Changing an antibody Fv against an archaeal ferredoxin

The target was a 4Fe-4S ferredoxin from the Desulfurococcaceae, or possibly one domain of it. Its site combined helical residues with neighboring loops and the edge of a strand.

Target sequence: MYILPRLIDVNAKASILREAKRILVAGRCVESEHREILEEVAGKGGYVVLTACPEAEHVNMLGFKLAGILARGSYEEVAVLTVDGSLHCTQLHWMLEEVCKISGKCPARRHIVIYKGKPREISVEAVKASRFLYRVDKLLGSSGGAPVD

Starting heavy and light chains: VH: EVQLQESGPSLVKPSQTLSLTCSVTGDSDTGDSLSWIRKFPGNKLEYMGYINSRGDTYYHPSLKSRISITRDTSKNQYYLQLNSVTTEDTATYYCARWYYGYWGQGTSVTVSS VL: DIVLTQSPATLSVTPGDSVSLSCRASQSVVNLLHWYQQKSHESPRLLIKYASQLLSGIPSRFSGSGSGTDFTLSINSVETEDFGMYFCQQLNDEPTTFGGGTKLEIK

Here is the predicted structure of the unmutated complex.
Amino acid sequence: MYILPRLIDVNAKASILREAKRILVAGRCVESEHREILEEVAGKGGYVVLTACPEAEHVNMLGFKLAGILARGSYEEVAVLTVDGSLHCTQLHWMLEEVCKISGKCPARRHIVIYKGKPREISVEAVKASRFLYRVDKLLGSSGGAPVD
Amino acid sequence: EVQLQESGPSLVKPSQTLSLTCSVTGDSDTGDSLSWIRKFPGNKLEYMGYINSRGDTYYHPSLKSRISITRDTSKNQYYLQLNSVTTEDTATYYCARWYYGYWGQGTSVTVSS
Amino acid sequence: DIVLTQSPATLSVTPGDSVSLSCRASQSVVNLLHWYQQKSHESPRLLIKYASQLLSGIPSRFSGSGSGTDFTLSINSVETEDFGMYFCQQLNDEPTTFGGGTKLEIK
């Protein structure tokens, strides 16, 4: 089984990145447990895939590295793919939003989660709201307290 | 299906400019970069540079004073220009989208008087 | 520039033999290394991405291993169609560079 390149390890000006149009940052558990979904998402979009694991790698260093990659090249899109509800990998979605704020030229961005075995697009607004427990609590109250699975 | 084909002169005199065209068919709109690579007699490969979909270029430092890579998006064509050639520029020239594994057939160029 | 050193320069074998081709980088390329095959009068053919990812349509007798500075392309039971040149390419630093090649030839 092959191992995809790790975001933390690659040179920010690596030729594979500088010539790419689209970057996909995938949680390492996606690589190990959901390889078929990863290949489907990456193949359809023409992505260069880099893996990250916030449990093993500090998210601030991952974010600094991604910001360096964006500063050293020109990209149309950066996407994040994680297993939804993962204790640590949700940070990758917040990381991408924060990197976008500091980069000055944020490419188009996608947030994709694997929920109940399927890749699902989620909005930037959902990613932003998920950082604020009070805001989420208010939203649940507004919807009449529907159960969250 | 992506296809790449190089075209241009097979013989160029020293001190002249080598001009090659890469025609791309079946390409997607992913905006992939197009690279030029040459293979010298003796099987040595040298990366020359690229132009990407955004118009950014990179040139190998050893060639930077003599090389120009351009494109015509309306014709889906890419151009290599190498100035002031010498016999050491004799090689087979390829255009490639190497990260997808797409290479042209190559065009052999001899530089001699 | 990152220098890639391939060894041996020539490898003479009989069909059915298993072989290993070496590629060494002057500094770490992590796993950003590709392997190509090039037969006479043909363009390079990408065999392996990221040191070990076998491309669709490439026979399973080909495999790649390694990371950092030392990489190996293995061919299990060489077939007559496998003879030709083999190149490695590093993608971790600009400019991308290629090894000098290993010629696989019939004994």

Numbering runs sequentially along each chain, without an antibody scheme. Every structure and binding outcome here came from a model, and none was measured.

In the starting complex, the heavy chain surrounded the target's helical R18 and E19 and reached its K21 and S74. The light chain covered the target's N-terminal stretch from Y2 to P5, along with D9 to N11, S15 and I16. Each candidate was built from the incumbent, the best design so far, and compared with it.

Once heavy G to I at position 31, heavy Y to Q at position 50 and light V to D at position 30 were introduced, the Fv became a far weaker predicted binder. No reliable complex emerged, so the cause could only be inferred. Heavy G31 had grazed target K21, heavy Y50 had lain against target R18 and E19, and light V30 had rested on target D9. Losing the aromatic ring or placing one aspartate beside another could each have been costly.

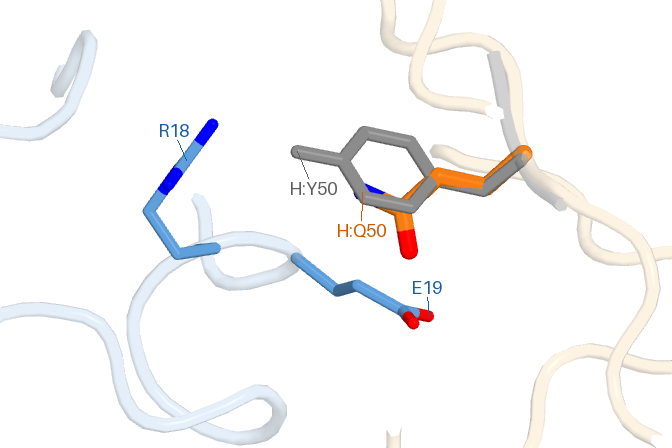
Heavy Y to Q at position 50, laid onto the earlier pose beside target R18 and E19, with the old side chain gray, the new one orange and the target's residues blue. These views use one predicted model apiece and draw its polar contacts as dashes; the discussion ignores those that don't recur across predictions.

Changing heavy S to E at position 33 was expected to lower affinity sharply. The serine had sat against target E19 and hydrogen bonded to it. The model could not place the candidate convincingly, plausibly because a longer, negative side chain both crowded and repelled that glutamate.

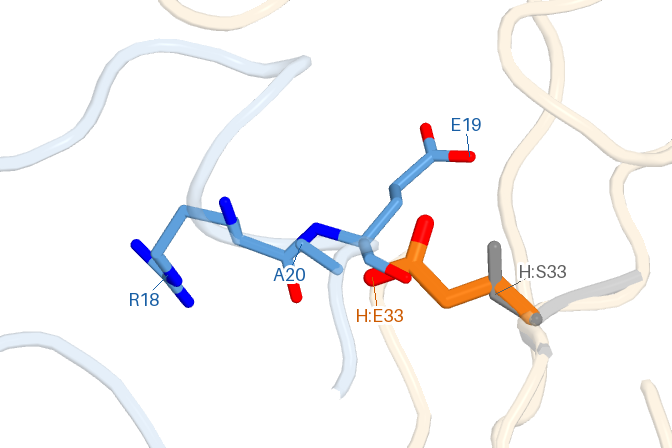
Heavy S to E at position 33, laid onto the earlier pose near target R18, E19 and A20.

The candidate with light E to D at position 94 behaved as a compromised binder in the model. Like the glutamate, the aspartate formed a salt bridge with target R18, and heavy Y99 even gained a hydrogen bond to the backbone of target Y47. The contacts did not explain the decline, though a shorter side chain may have constrained the pairing.

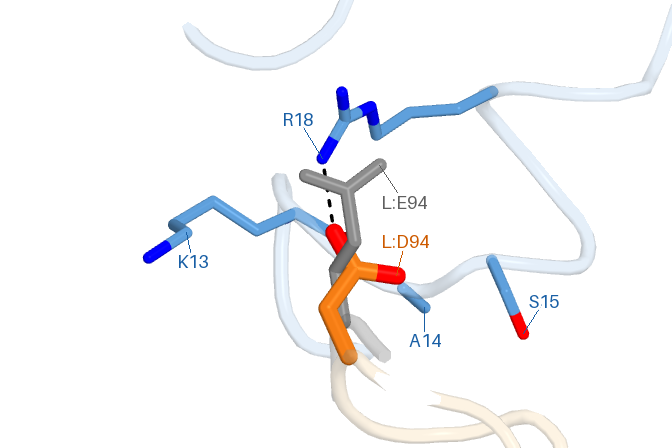
Light E to D at position 94, with target S15 and R18.

After heavy N to G at position 52 and light L to T at position 32, the Fv showed a large predicted loss in affinity. It had no dependable bound structure. Heavy N52 had made no lasting contact, whereas light L32 had nestled among target P5, V10 and I16. A small, polar threonine would probably fill that hydrophobic patch poorly, although the glycine might also have loosened its loop.

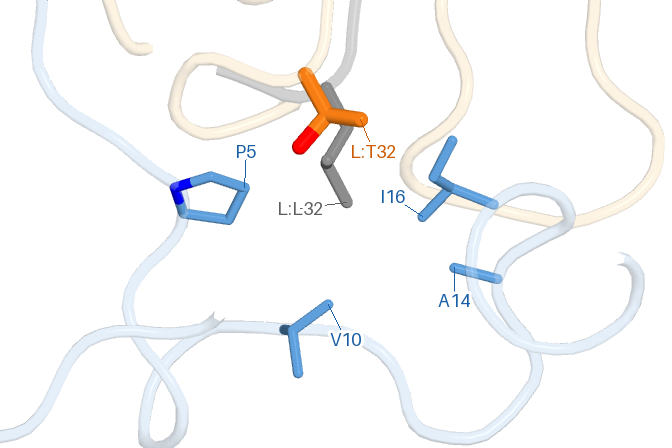
Light L to T at position 32, with target P5, V10 and I16.

For heavy T to I at position 30 with light L to G at position 91, the computed affinity declined from the incumbent's. Heavy position 30 lost its backbone hydrogen bond to target K21. Light G91 kept a main-chain bond to target S15 but gave up the leucine's bonding and packing with target I16. Contacts with target V10, N11 and E19 also dropped away elsewhere, suggesting a generally looser fit.

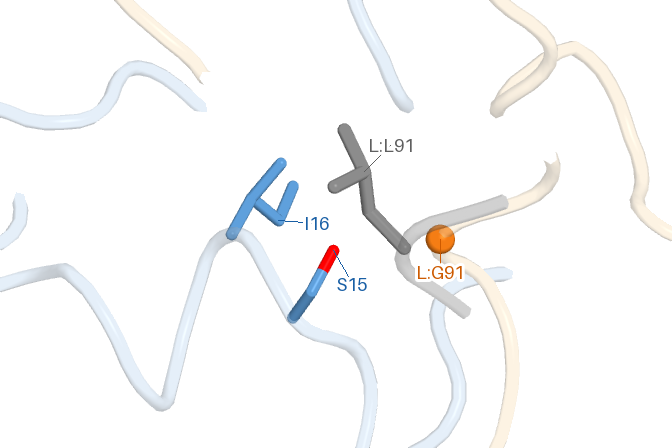
Light L to G at position 91, with target S15 and I16.

Between the incumbent and a candidate with light L to Q at position 91, the better predicted binder was the candidate. Glutamine preserved the main-chain bonds to target S15 and I16 and the packing against I16. It added hydrogen bonding to S15, while light E94 also settled against that serine. Glutamine seemed long enough to cover I16 while offering a polar tip to polar surroundings. This candidate became the incumbent.

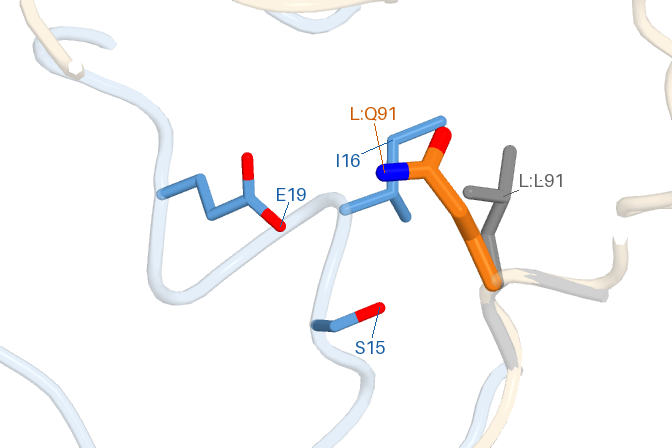
Light L to Q at position 91, with target S15, I16 and E19.

Once heavy W to F at position 98, light Y to I at position 50 and light T to S at position 96 were introduced, the Fv became a tighter binder in the model. Heavy W98 had bonded to the backbone of target I16 and lain against target E19, A20, G46 and V48, whereas phenylalanine only brushed E19. Light I50 kept the contacts with target L4 and P5 and traded I16 for Y2. Light position 96 stayed marginal to target S15. Light Q91 gained a hydrogen bond to target E19, perhaps using room vacated by the tryptophan. No change could be credited alone, and all three were carried forward.

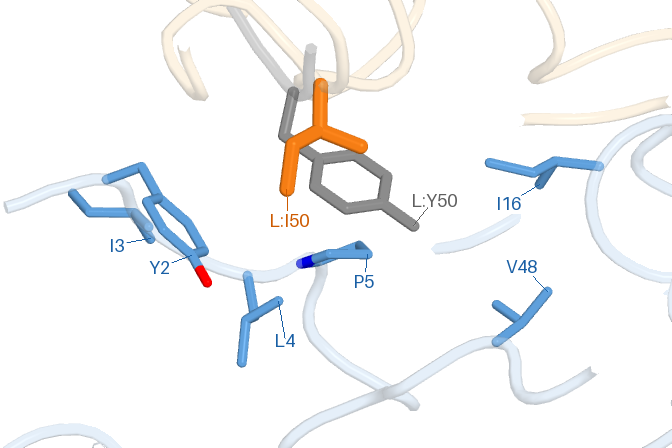
Light Y to I at position 50, with target Y2, L4, P5 and I16.

Heavy R to L at position 54 together with light D to Y at position 93 was expected to raise affinity. The arginine had hydrogen bonded to target A20 and S74, whereas leucine lay along target S74, Y75 and E76. Heavy N52 now bonded to S74, and heavy S53 met target K21. Light Y93 replaced a hydrogen bond to target N11 with packing against it. Both changes exchanged a charge for close surface contact, which may have lowered the cost of shedding water. The pair joined the incumbent.

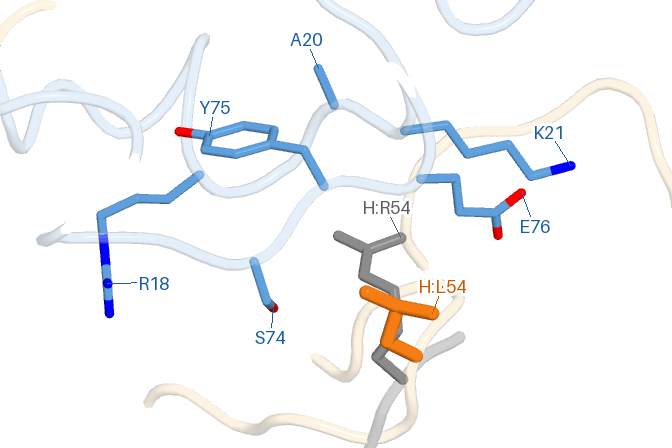
Heavy R to L at position 54, with target A20, S74, Y75 and E76.

The candidate with heavy S to N at position 33, heavy Y to N at position 58 and light E to D at position 94 was modelled as a poorer binder. Heavy N33 bonded to the backbone of target E19, and heavy N58 bonded to target R18. Light D94 kept the salt bridge to R18 but lost the glutamate's packing against it and target S15, and light N92 lost a bond to target N11. Since the aspartate had already hurt alone, it was a likely contributor.

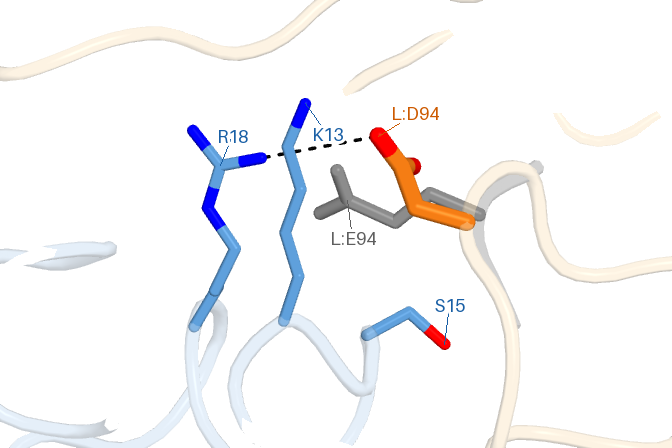
Light E to D at position 94, with target K13, S15 and R18.

After heavy Y to F at position 50, predicted affinity was about level with the incumbent's. The hydrogen bond to target R18 disappeared with the hydroxyl, but the ring still lay against target R18 and E19. The ring therefore appeared to matter more than its hydroxyl. The incumbent kept its tyrosine.

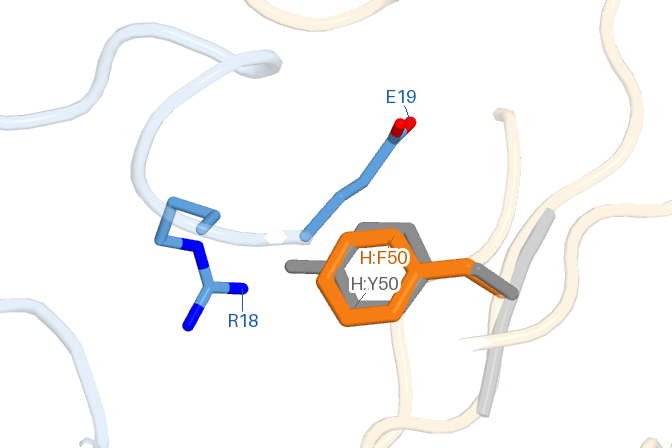
Heavy Y to F at position 50, with target R18 and E19.

For heavy N to E at position 52, light I to F at position 50 and light S to N at position 52, the computed affinity fell steeply. Heavy E52 exchanged the hydrogen bond to target S74 for a salt bridge with target R18, and heavy S53 lost its bond to target E76. Light F50 touched target P5 and I16 but left Y2 and L4, while light N52 stayed against target Y2. The new salt bridge evidently did not offset the other effects.

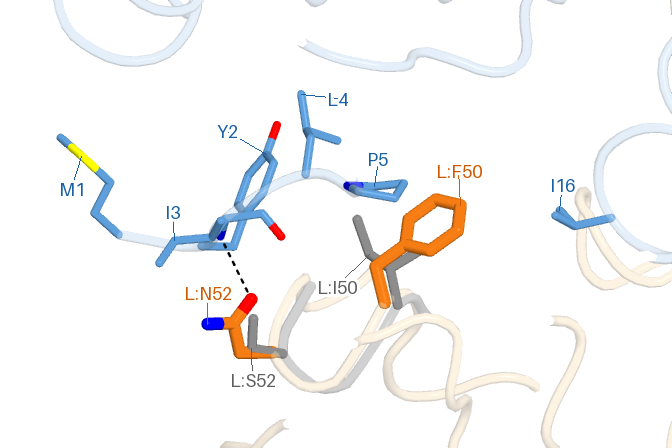
Light I to F at position 50 and S to N at position 52, with target Y2, L4, P5 and I16.

Between the incumbent and a candidate with heavy G to Y at position 31 and heavy D to W at position 32, the better predicted binder was the incumbent. The original residues had only skimmed the target, while the new rings reached its R22 and G46. Heavy CDR3 gained contacts too, but heavy Y50, N52 and S53 lost their hydrogen bonds to target R18, S74 and E76. The added bulk may have displaced the neighboring CDR2.

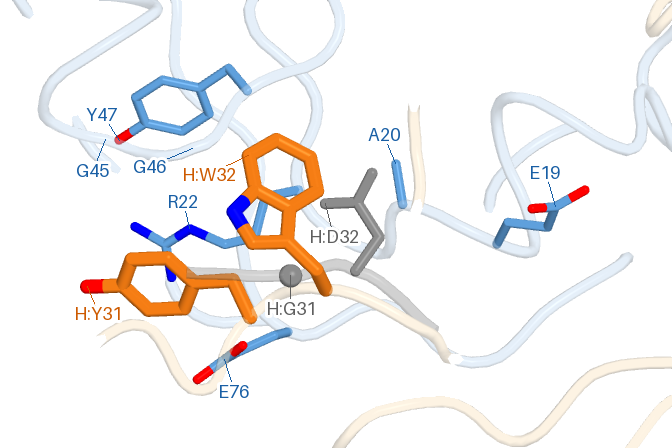
Heavy G to Y at position 31 and D to W at position 32, with target R22, G46 and E76.

Once heavy G to N at position 31 and heavy N to S at position 52 were introduced, predicted binding was neither clearly tighter nor weaker. Heavy N31 gained a hydrogen bond to target E76 as heavy S53 lost its own, and heavy S52 no longer bonded to target S74. This polar edge seemed to tolerate some rearrangement. Neither change was kept.

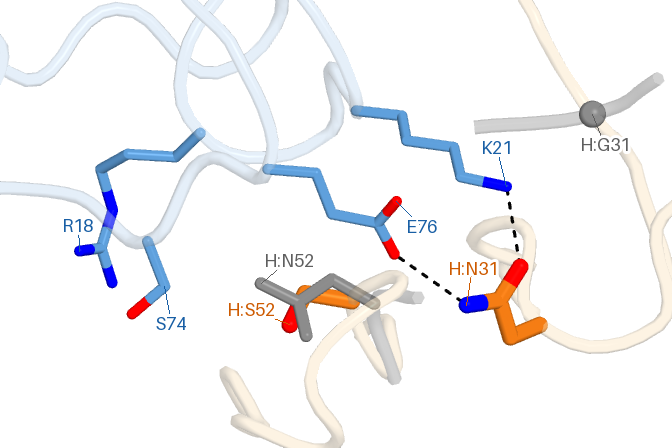
Heavy G to N at position 31 and N to S at position 52, with target R18, S74 and E76.

Changing heavy Y to W at position 58 was expected to leave affinity essentially intact. Either ring only grazed target R18, so the larger one apparently found nothing more to hold. The incumbent stood.

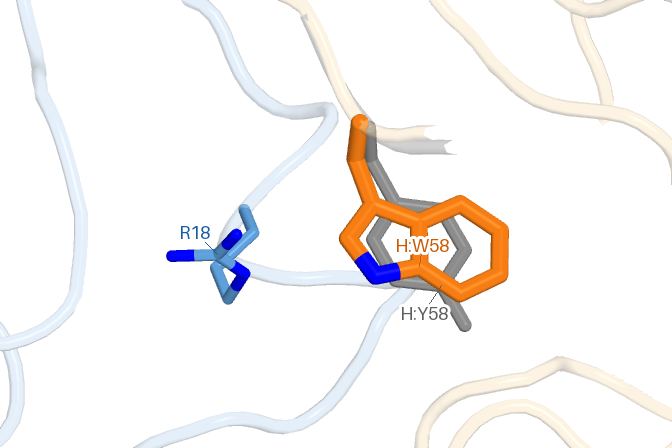
Heavy Y to W at position 58, with target R18.

The candidate with light L to V at position 32, light S to E at position 52 and light N to D at position 92 behaved as a severely compromised binder in the model. Light V32 retained target I16 but no longer reached P5 or V10. Light E52 stayed against target Y2, and light D92 kept only part of the hydrogen bonding to target N11. Heavy Y50 also lost its bond to target R18. Shortening light position 32 had again accompanied a large loss, though two new negative charges clouded the attribution.

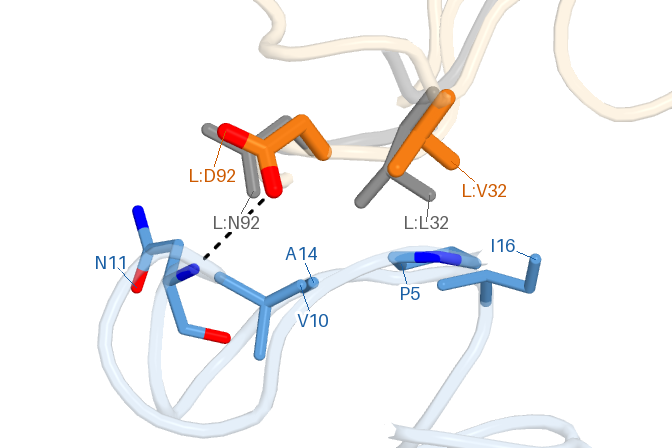
Light L to V at position 32 and N to D at position 92, with target P5, V10, N11 and I16.

After heavy G to Q at position 31 and heavy S to R at position 33, the Fv showed a large drop in predicted affinity. Heavy Q31 found no steady partner. Heavy R33 formed a salt bridge with target E19, while heavy Y50 lost its bond to target R18. Every candidate with a larger residue at heavy position 33 had fared worse, whether negative, neutral or positive, which suggested limited room.

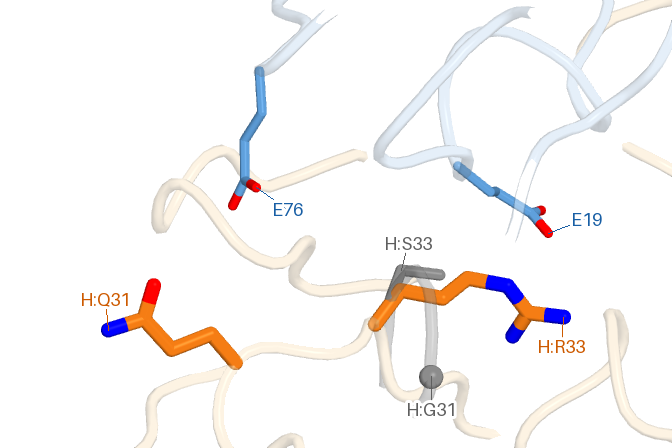
Heavy S to R at position 33 and G to Q at position 31, with target E19 and E76.

For heavy L to Q at position 54, light I to D at position 50 and light S to F at position 96, the computed affinity was far below the incumbent's. Heavy Q54 kept target S74 but lost Y75 and E76. Light D50 withdrew from target Y2 and L4, as might be expected of a charge facing hydrophobic residues, and light F96 pressed against target A14 and S15. The whole pose shifted, making some new contacts but breaking those of heavy Y47 and Y50 with target E19.

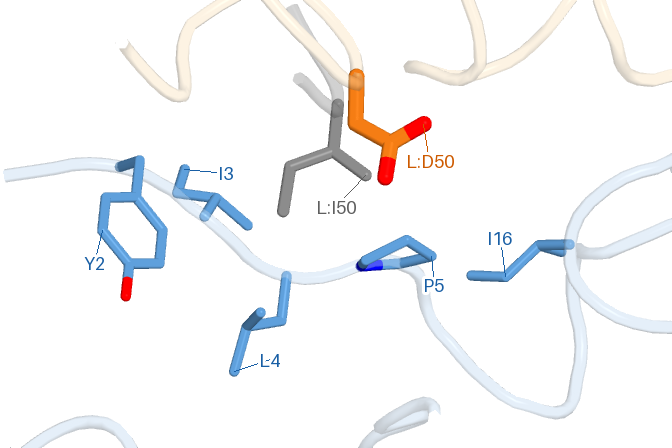
Light I to D at position 50, with target Y2, L4, P5 and I16.

The best design overall was the remaining incumbent, with a confidently modelled interface and far better predicted binding than the start. It carried heavy R to L at position 54 and W to F at position 98. Its light chain carried Y to I at position 50, L to Q at position 91, D to Y at position 93 and T to S at position 96.

Final heavy and light chains: VH: EVQLQESGPSLVKPSQTLSLTCSVTGDSDTGDSLSWIRKFPGNKLEYMGYINSLGDTYYHPSLKSRISITRDTSKNQYYLQLNSVTTEDTATYYCARFYYGYWGQGTSVTVSS VL: DIVLTQSPATLSVTPGDSVSLSCRASQSVVNLLHWYQQKSHESPRLLIKIASQLLSGIPSRFSGSGSGTDFTLSINSVETEDFGMYFCQQQNYEPSTFGGGTKLEIK

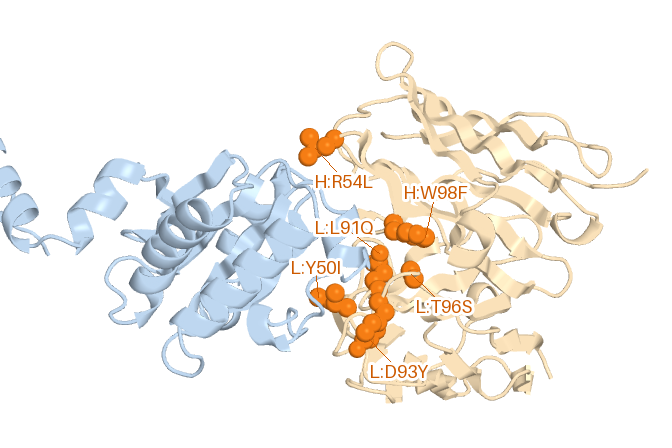
The whole final complex, with the target pale blue, the binder pale orange and the side chains that differ from the start as orange spheres.

The predictions favored hydrophobic cover for the target's Y2, L4, P5, V10 and I16, supplied by leucine at light position 32 and isoleucine at light position 50. At the helix, they favored glutamine at light position 91 to hold target S15, I16 and E19, and glutamate at light position 94 to pair with target R18. Around target R18 and E19, they favored an aromatic ring at heavy position 50 and a small serine at heavy position 33. Leucine at heavy position 54 and tyrosine at light position 93, tested together, suited the target's S74 to E76 loop and N11.

The predictions argued against shortening light positions 32, 91 or 94, enlarging heavy position 33, loading heavy positions 31 and 32 with large rings, or putting charge on the hydrophobic patch, although several of these lessons came from combined changes. They generally favored a close fit over extra salt bridges or hydrogen bonds gained at the expense of existing contacts.